# A minibinder against a dehydrogenase from Cellvibrionaceae

The target is a dehydrogenase from Cellvibrionaceae, shown here as a sequence that may be only one domain of the protein.

Target sequence: MSTQLNHYAETQHRDYHLRLLRDFIQQAQQQPPFIEEDCPEDDLEFLARLEALPRAHQDEDFLYRGQQVLSRVVAAYGHLVPLLHRDLLWYFGGDCLHYMPDEEIAKYQLLDERRHEAIAEGREFSYEHERAKVFGLH

Starting binder: PTIKQLLRMLRFVKEDYEERMSDLKPLYEFLREQADEEEKEELDEEYEEIAEELAEEYEEQAEKILKKIKELQ

Backbone model:
Amino acid sequence: MSTQLNHYAETQHRDYHLRLLRDFIQQAQQQPPFIEEDCPEDDLEFLARLEALPRAHQDEDFLYRGQQVLSRVVAAYGHLVPLLHRDLLWYFGGDCLHYMPDEEIAKYQLLDERRHEAIAEGREFSYEHERAKVFGLH
Amino acid sequence: PTIKQLLRMLRFVKEDYEERMSDLKPLYEFLREQADEEEKEELDEEYEEIAEELAEEYEEQAEKILKKIKELQ
């Protein structure tokens, strides 16, 4: 019973982040350089990597691939950064954490602790509601 | 946007819908096999609702893109 609940809770958490990622991709497709008729081949190749990322969610290297892709967004496509939900940087972790202040990391750590406590106690966890509490509706 | 870019967007939307459905059905079947009869009814209703929402989202997005393609032809 508790193992089944943990599996379901982790699937909901993954799906939330995949939705954020898909939303980002659809917005990015409509931004320079990707929307431009003469988009450079290197940028098109990167866009293809970004577009393929949600489908890779069951691969063992998914988080690593996401770290590489999102780090490149931040480093090379700064105009897209306002479109990139901060939850994604935390979710993929690794090198993505370089772009997060210590205060922000501490808030995500607290949010993760609350989520895992709720799962262990068999309580429902409203991520959106709990996130608002931790971040103080900033 | 060009027709080529719109077709790229349409391909992404379609492949995304297919992946989301391919994730949903096995999870539903796994949970249903272990559920009692009351839980099965709840799972069936949730599955149908989620599947309908996914299909409606896909159809809406695809129709918008196809309309733009027709406007450029």

All structures and all outcomes below were computed by a model that scored the interface; none was measured in the laboratory.

## The E51, R22 and R55 face

The first step combined two mutations in the binder's first helix: R to Q at position 8 and L to I at position 27. R8 had packed on the target's L47 and E51 and formed a salt bridge with E51, while L27 had packed on the target's T11. The variant came out far behind in the prediction, so the starting design was kept. The model could no longer place the binder with confidence, which leaves no new contacts to read. A likely factor is charge: Q is neutral and cannot replace the salt bridge to E51, although the mutation at position 27 may also have contributed.

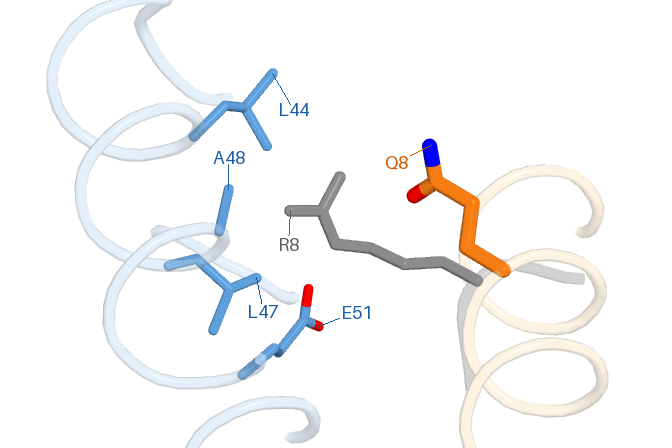
R to Q at position 8, with the old side chain in gray, the new one in orange and the target's L44, L47, A48 and E51 in blue, the variant being laid onto the earlier design's pose. Only one of the repeated predictions is pictured each time, with dashes for its possible hydrogen bonds; a bond that most other predictions lack is treated as absent in the text.

The next step brought three mutations: E to F at position 15, D to E at position 16 and, in the second helix, Q to A at position 61. Binder E15 had formed a salt bridge with target R55, D16 had packed on and paired with target R22, and Q61 had hydrogen-bonded to target Q26. The modelled interface deteriorated badly, and the best design so far was unchanged. Again no trustworthy placement emerged. Phenylalanine carries no charge to offer R55, which may be part of the reason, but the three mutations cannot be separated.

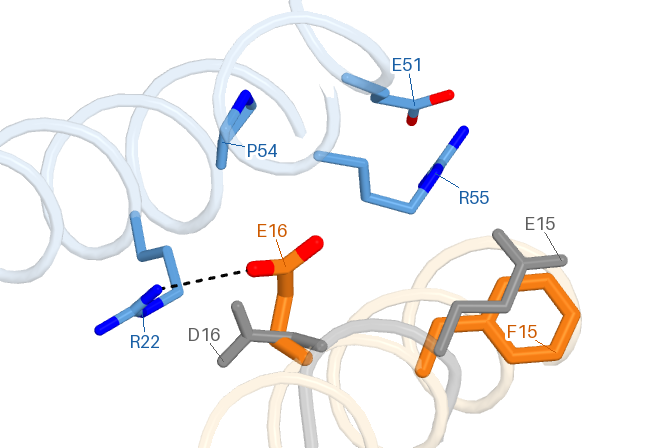
D to E at position 16 and E to F at position 15, with the target's R22, E51, P54 and R55.

Position 16 was then changed again, this time from D to S, together with A to S at position 35, in the loop after the first helix. D16 still held its salt bridge with target R22 in the design being modified; A35 had no steady contact with the target. This pair was expected to be a stronger binder than its parent, and both mutations were carried forward. S16 only grazed R22, and S35 touched nothing steadily. Elsewhere, binder E19 gained a salt bridge with R22 but stopped packing on target H57, and Q61 lost its hydrogen bond to Q26. One acid may simply have taken over from another in balancing the charge of R22.

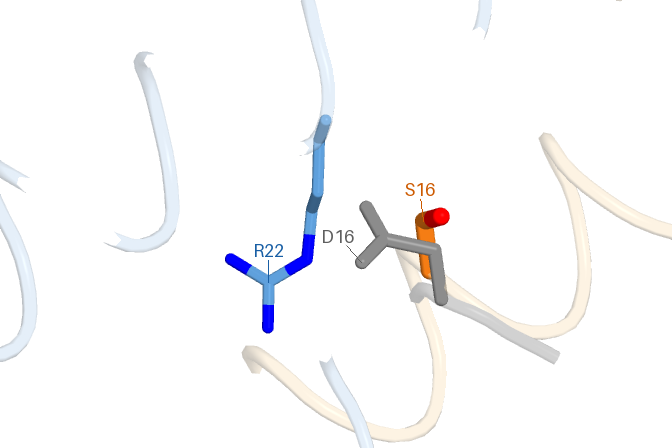
D to S at position 16, beside the target's R22.

## Around target Q29, Q30 and Q4

Two positions far apart on the first helix changed next: M to Q at position 9 and Q to N at position 34. M9 had packed on the target's Q29 and Q30, and Q34 had both packed on and hydrogen-bonded to target Q4. Predicted affinity was higher, and the new best design so far contained Q9 and N34. Yet the contacts had thinned: Q9 packed on Q29 alone, and N34 packed on Q4 without the hydrogen bond. The listed contacts therefore do not explain the gain, though a polar side chain at position 9 is at least compatible with its glutamine neighbours.

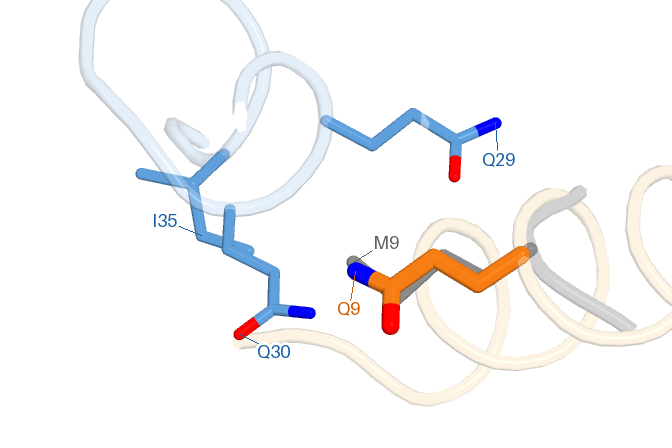
M to Q at position 9, with the target's Q29, Q30 and I35.

The following step returned to the charged positions, with R to N at position 8 and E to R at position 15. R8 was packing on target L47 and pairing with target E51; E15 was pairing with target R55. There was a large predicted loss, and neither mutation was kept. The model found no dependable arrangement for the complex. Charge offers a plausible reading, since N8 has none to give E51 and R15 would place a positive charge near the positive R55.

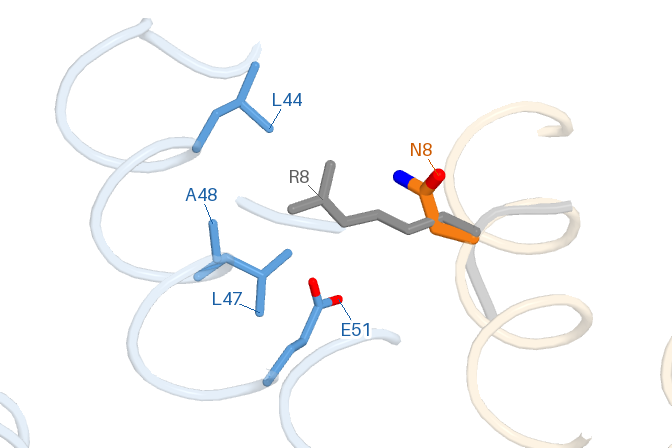
R to N at position 8, laid onto the earlier design's pose, with the target's L44, L47, A48 and E51.

Three mutations in the first helix came next: V to Y at position 13, R to D at position 20 and N to Y at position 34. V13 had made only slight contact with target Q26, R20 had packed on target R22 despite their like charges, and N34 had packed on target Q4. The variant was expected to be a much weaker binder, and the best design so far stood. On paper, the local contacts looked good: Y13 packed on Q26, D20 formed a salt bridge with R22, and Y34 still packed on Q4. However, binder D23 lost its hydrogen bond to target H57, and F30 lost its packing on target H7. Those losses may have mattered, but the contacts do not settle which mutation was at fault.

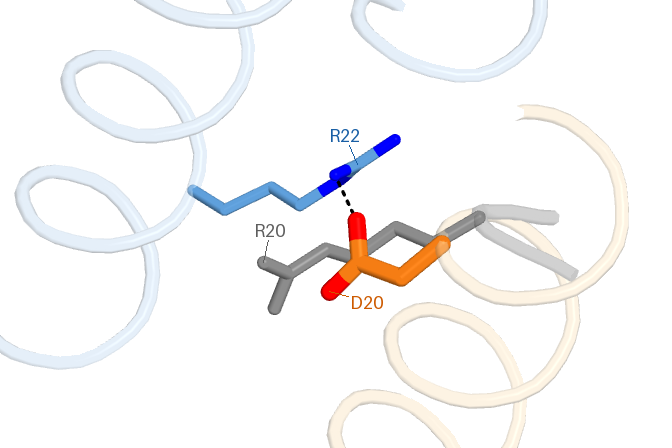
R to D at position 20, facing the target's R22.

## The R22 and R55 corner and the F30 contact

Here R to P at position 8, E to D at position 19 and F to A at position 30 were tried together. R8 had its packing on L47 and salt bridge with E51; E19 paired with target R22 and packed on target R55; F30 packed on the target's Q4 and H7. The prediction put this variant far behind, and all three mutations were dropped. P8 and A30 made no steady contact with the target, whereas D19 packed on and paired with R55. Several contacts also shifted: Q9 gained a hydrogen bond to target Q30 and E57 a salt bridge with target R19, R20 came close to the like-charged R19, P1 no longer packed on target I35, and F12 no longer packed on Q29. The likeliest weakness is that proline lacks arginine's charge and alanine lacks phenylalanine's bulk.

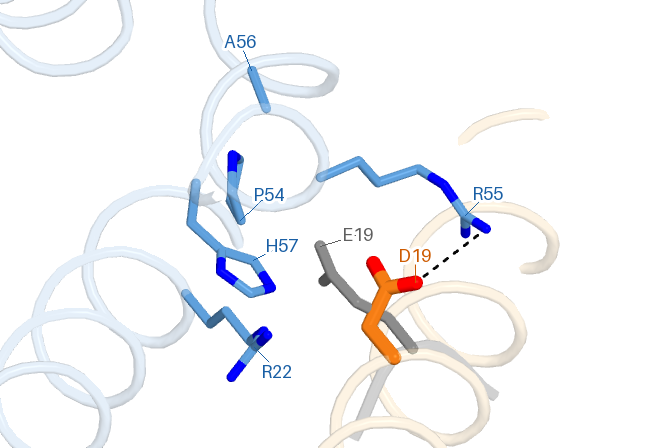
E to D at position 19, with the target's R22, P54, R55, A56 and H57.

The next pair was F to K at position 12 and E to P at position 19. F12 had one of the broadest contacts in the interface, packing on the target's R22, I25, Q26, Q29 and E51, while E19 paired with R22 and packed on R55. Predicted affinity was much lower, so the parent was retained. No confident binding arrangement was recovered. Replacing a large aromatic ring with a positive chain close to R22 probably hurt, though P19 could have done damage of its own.

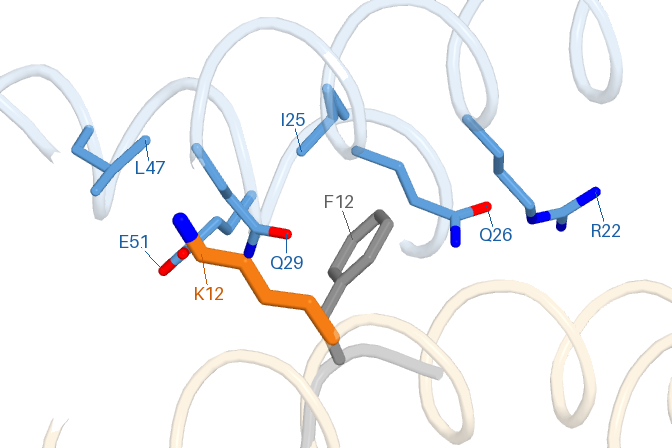
F to K at position 12, laid onto the earlier design's pose, with the target's R22, I25, Q26, Q29, L47 and E51.

Position 19 changed again, from E to K, alongside F to L at position 30. The side chains replaced were the same E19, in contact with R22 and R55, and the same F30, resting on Q4 and H7. The modelled interface deteriorated sharply, and neither mutation was adopted. The binder's placement was again uncertain. K19 would bring a positive charge towards two target arginines, a probable source of repulsion; the part played by L30 remains unknown.

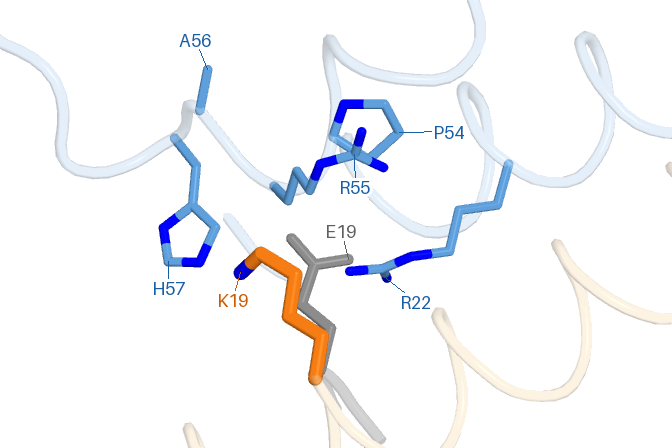
E to K at position 19, laid onto the earlier design's pose, with the target's R22, P54, R55, A56 and H57.

Another step joined S to L at position 16 with E to P at position 19. S16 had barely reached target R22, while E19 supplied the salt bridge to that arginine and packed on R55. This variant fell far behind in the prediction, leaving S16 and E19 in place. Its pose could not be trusted either. P19 removes the negative charge that had faced R22, which may account for some of the loss, but L16 was not tested alone.

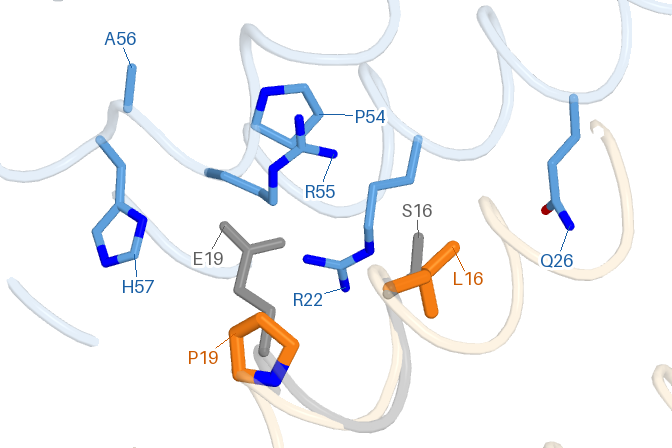
E to P at position 19 and S to L at position 16, with the target's R22, Q26, P54, R55, A56 and H57.

## Position 9 and the loop at I35 and E36

Q to H at position 9 was then paired with V to D at position 13. Q9 had packed on target Q29, and V13 had lightly touched target Q26. A large predicted loss followed, and the best design so far kept both original residues. With no reliable pose and only modest contacts to begin with, the structures do not explain why the drop was so large.

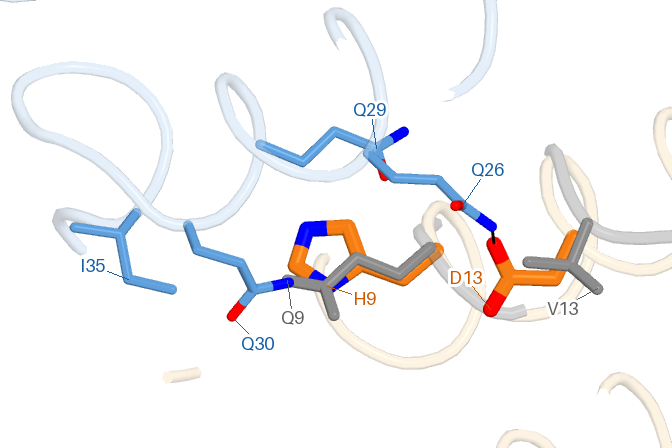
Q to H at position 9 and V to D at position 13, with the target's Q26, Q29, Q30 and I35.

The next step restored two residues of the starting design, Q to M at position 9 and S to D at position 16. Q9 was packing on Q29, and S16 was only brushing R22. The variant was expected to be a far weaker binder, so Q9 and S16 stayed. This happened even though M9 packed on both Q29 and Q30, and D16 packed on and paired with R22. In exchange, F12 lost its packing on Q29 and E19 its salt bridge with R22. D16 and E19 may have competed for the same arginine, so that the new pairing added little.

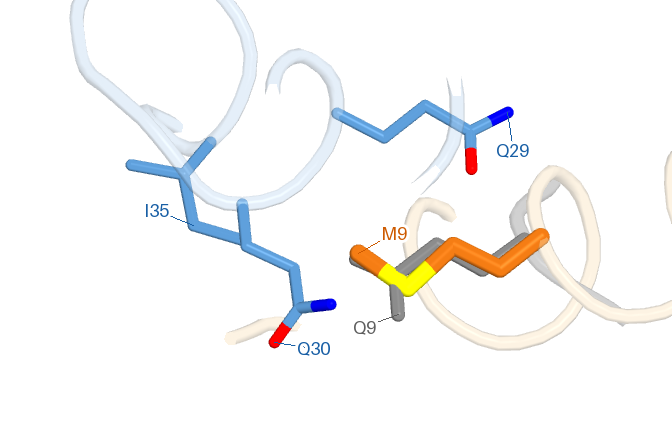
Q to M at position 9, with the target's Q29, Q30 and I35.

Three mutations followed: Q to F at position 5, E to R at position 19 and N to H at position 34. Q5 had used its side chain to hydrogen-bond to the backbone of the target's I35 and E36 while packing on I35; E19 had its contacts with R22 and R55, and N34 packed on Q4. The outcome was much worse in the prediction, and the parent was kept. No firm placement was obtained. F5 cannot make the side-chain hydrogen bonds of Q5, and R19 carries the wrong charge for its arginine neighbours; either could have contributed.

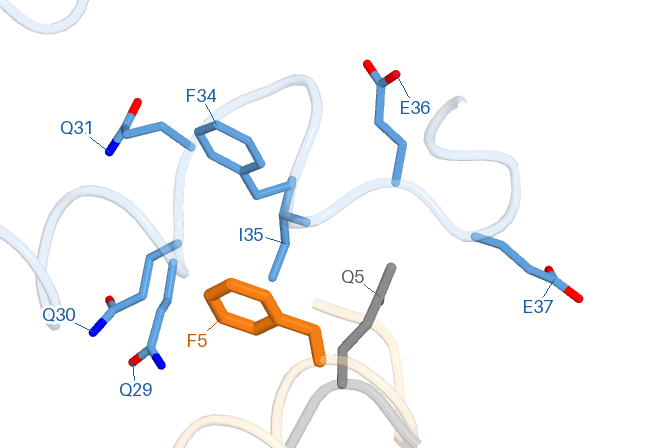
Q to F at position 5, laid onto the earlier design's pose, with the target's Q29, Q30, Q31, F34, I35, E36 and E37.

## R55, H57 and the neighbouring loops

Two charged residues changed next, E to D at position 15 and R to Q at position 20. E15 had formed a salt bridge with target R55, and R20 had packed on target R22 in spite of their like charges. The variant came out ahead in the prediction, and D15 and Q20 were carried forward. D15 made no steady contact in this model, but Q20 still packed on R22, and the backbone of L31 gained a hydrogen bond to Q4. Easing the repulsion between R20 and R22 is a reasonable explanation, although D15 changed at the same time.

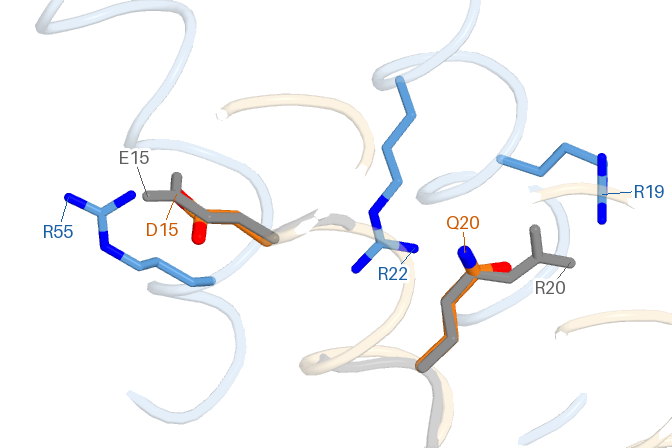
R to Q at position 20 and E to D at position 15, with the target's R19, R22 and R55.

Then came E to D at position 19, P to E at position 26 and, in the second helix, I to K at position 50. E19 had paired with R22 and packed on R55; P26 and I50 had made no steady contact with the target. The modelled interface improved, and all three mutations joined the best design so far. D19 now packed on and paired with R55, and D15 did the same. E26 hydrogen-bonded to target Q58, while K50 just reached target Y8. Two acids beside R55 offer a sensible electrostatic match, but the gain belongs to the set of three.

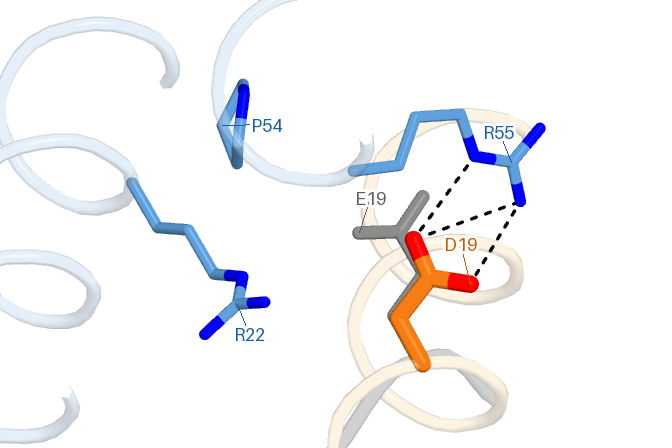
E to D at position 19, with the target's R22, P54 and R55.

One further step paired T to Y at position 2, in the loop before the first helix, with D to Q at position 15. T2 had packed on target E37, and D15 had packed on and paired with R55. Predicted affinity dropped heavily, and both mutations were rejected. The model gave no confident pose. Q15 is neutral and so could not keep the salt bridge to R55, while the effect of the bulkier Y2 cannot be isolated.

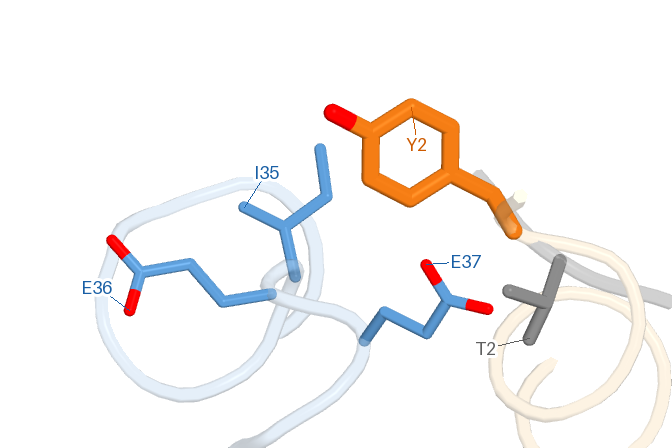
T to Y at position 2, with the target's I35, E36 and E37.

## The resulting interface

The overall best was therefore the design that entered that last step. It carried Q9, D15, S16, D19, Q20, E26, N34, S35 and K50, and it was predicted to bind far better than the starting design, with a confident modelled pose.

Final binder: PTIKQLLRQLRFVKDSYEDQMSDLKELYEFLRENSDEEEKEELDEEYEEKAEELAEEYEEQAEKILKKIKELQ

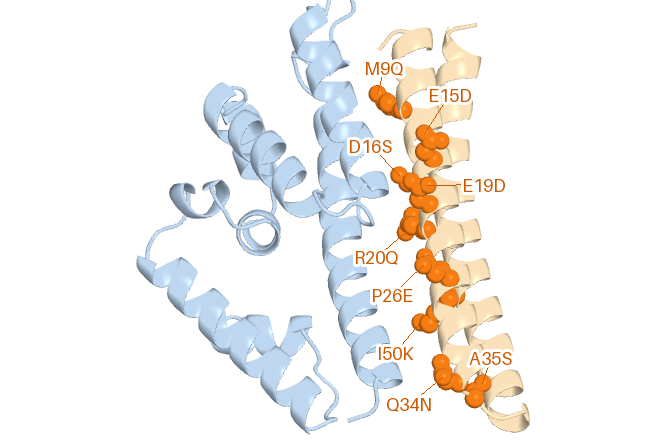
The whole final complex, with the target in pale blue, the binder in pale orange and the side chains that differ from the start as orange spheres.

## What this target wants from a binder

The predictions favor a first helix that carries most of the interface. Position 8 should keep a positively charged arginine for target E51: Q, N and P all appeared in heavily losing variants, though never alone. Positions 15 and 19 call for acids near R55. Both E and D featured in successful designs there, whereas neutral or positive replacements accompanied large losses.

Large aromatic bulk is favored at positions 12 and 30, where F12 spans R22 to E51 and F30 rests on Q4 and H7. Q5 is worth keeping for its hydrogen bonds to the I35 and E36 backbone. Q at position 9, S at 16, Q at 20 and N at 34 all arrived in improving steps, but each came with a partner, so their separate value is uncertain. The same applies to E26, with its hydrogen bond to Q58.

What to avoid is positive charge facing R22 and R55, and proline within the first helix at positions 8 and 19. Added contacts are not a sufficient guide either: M9 with D16, and Y13 with D20 and Y34, made plausible local contacts yet fell far behind in the prediction.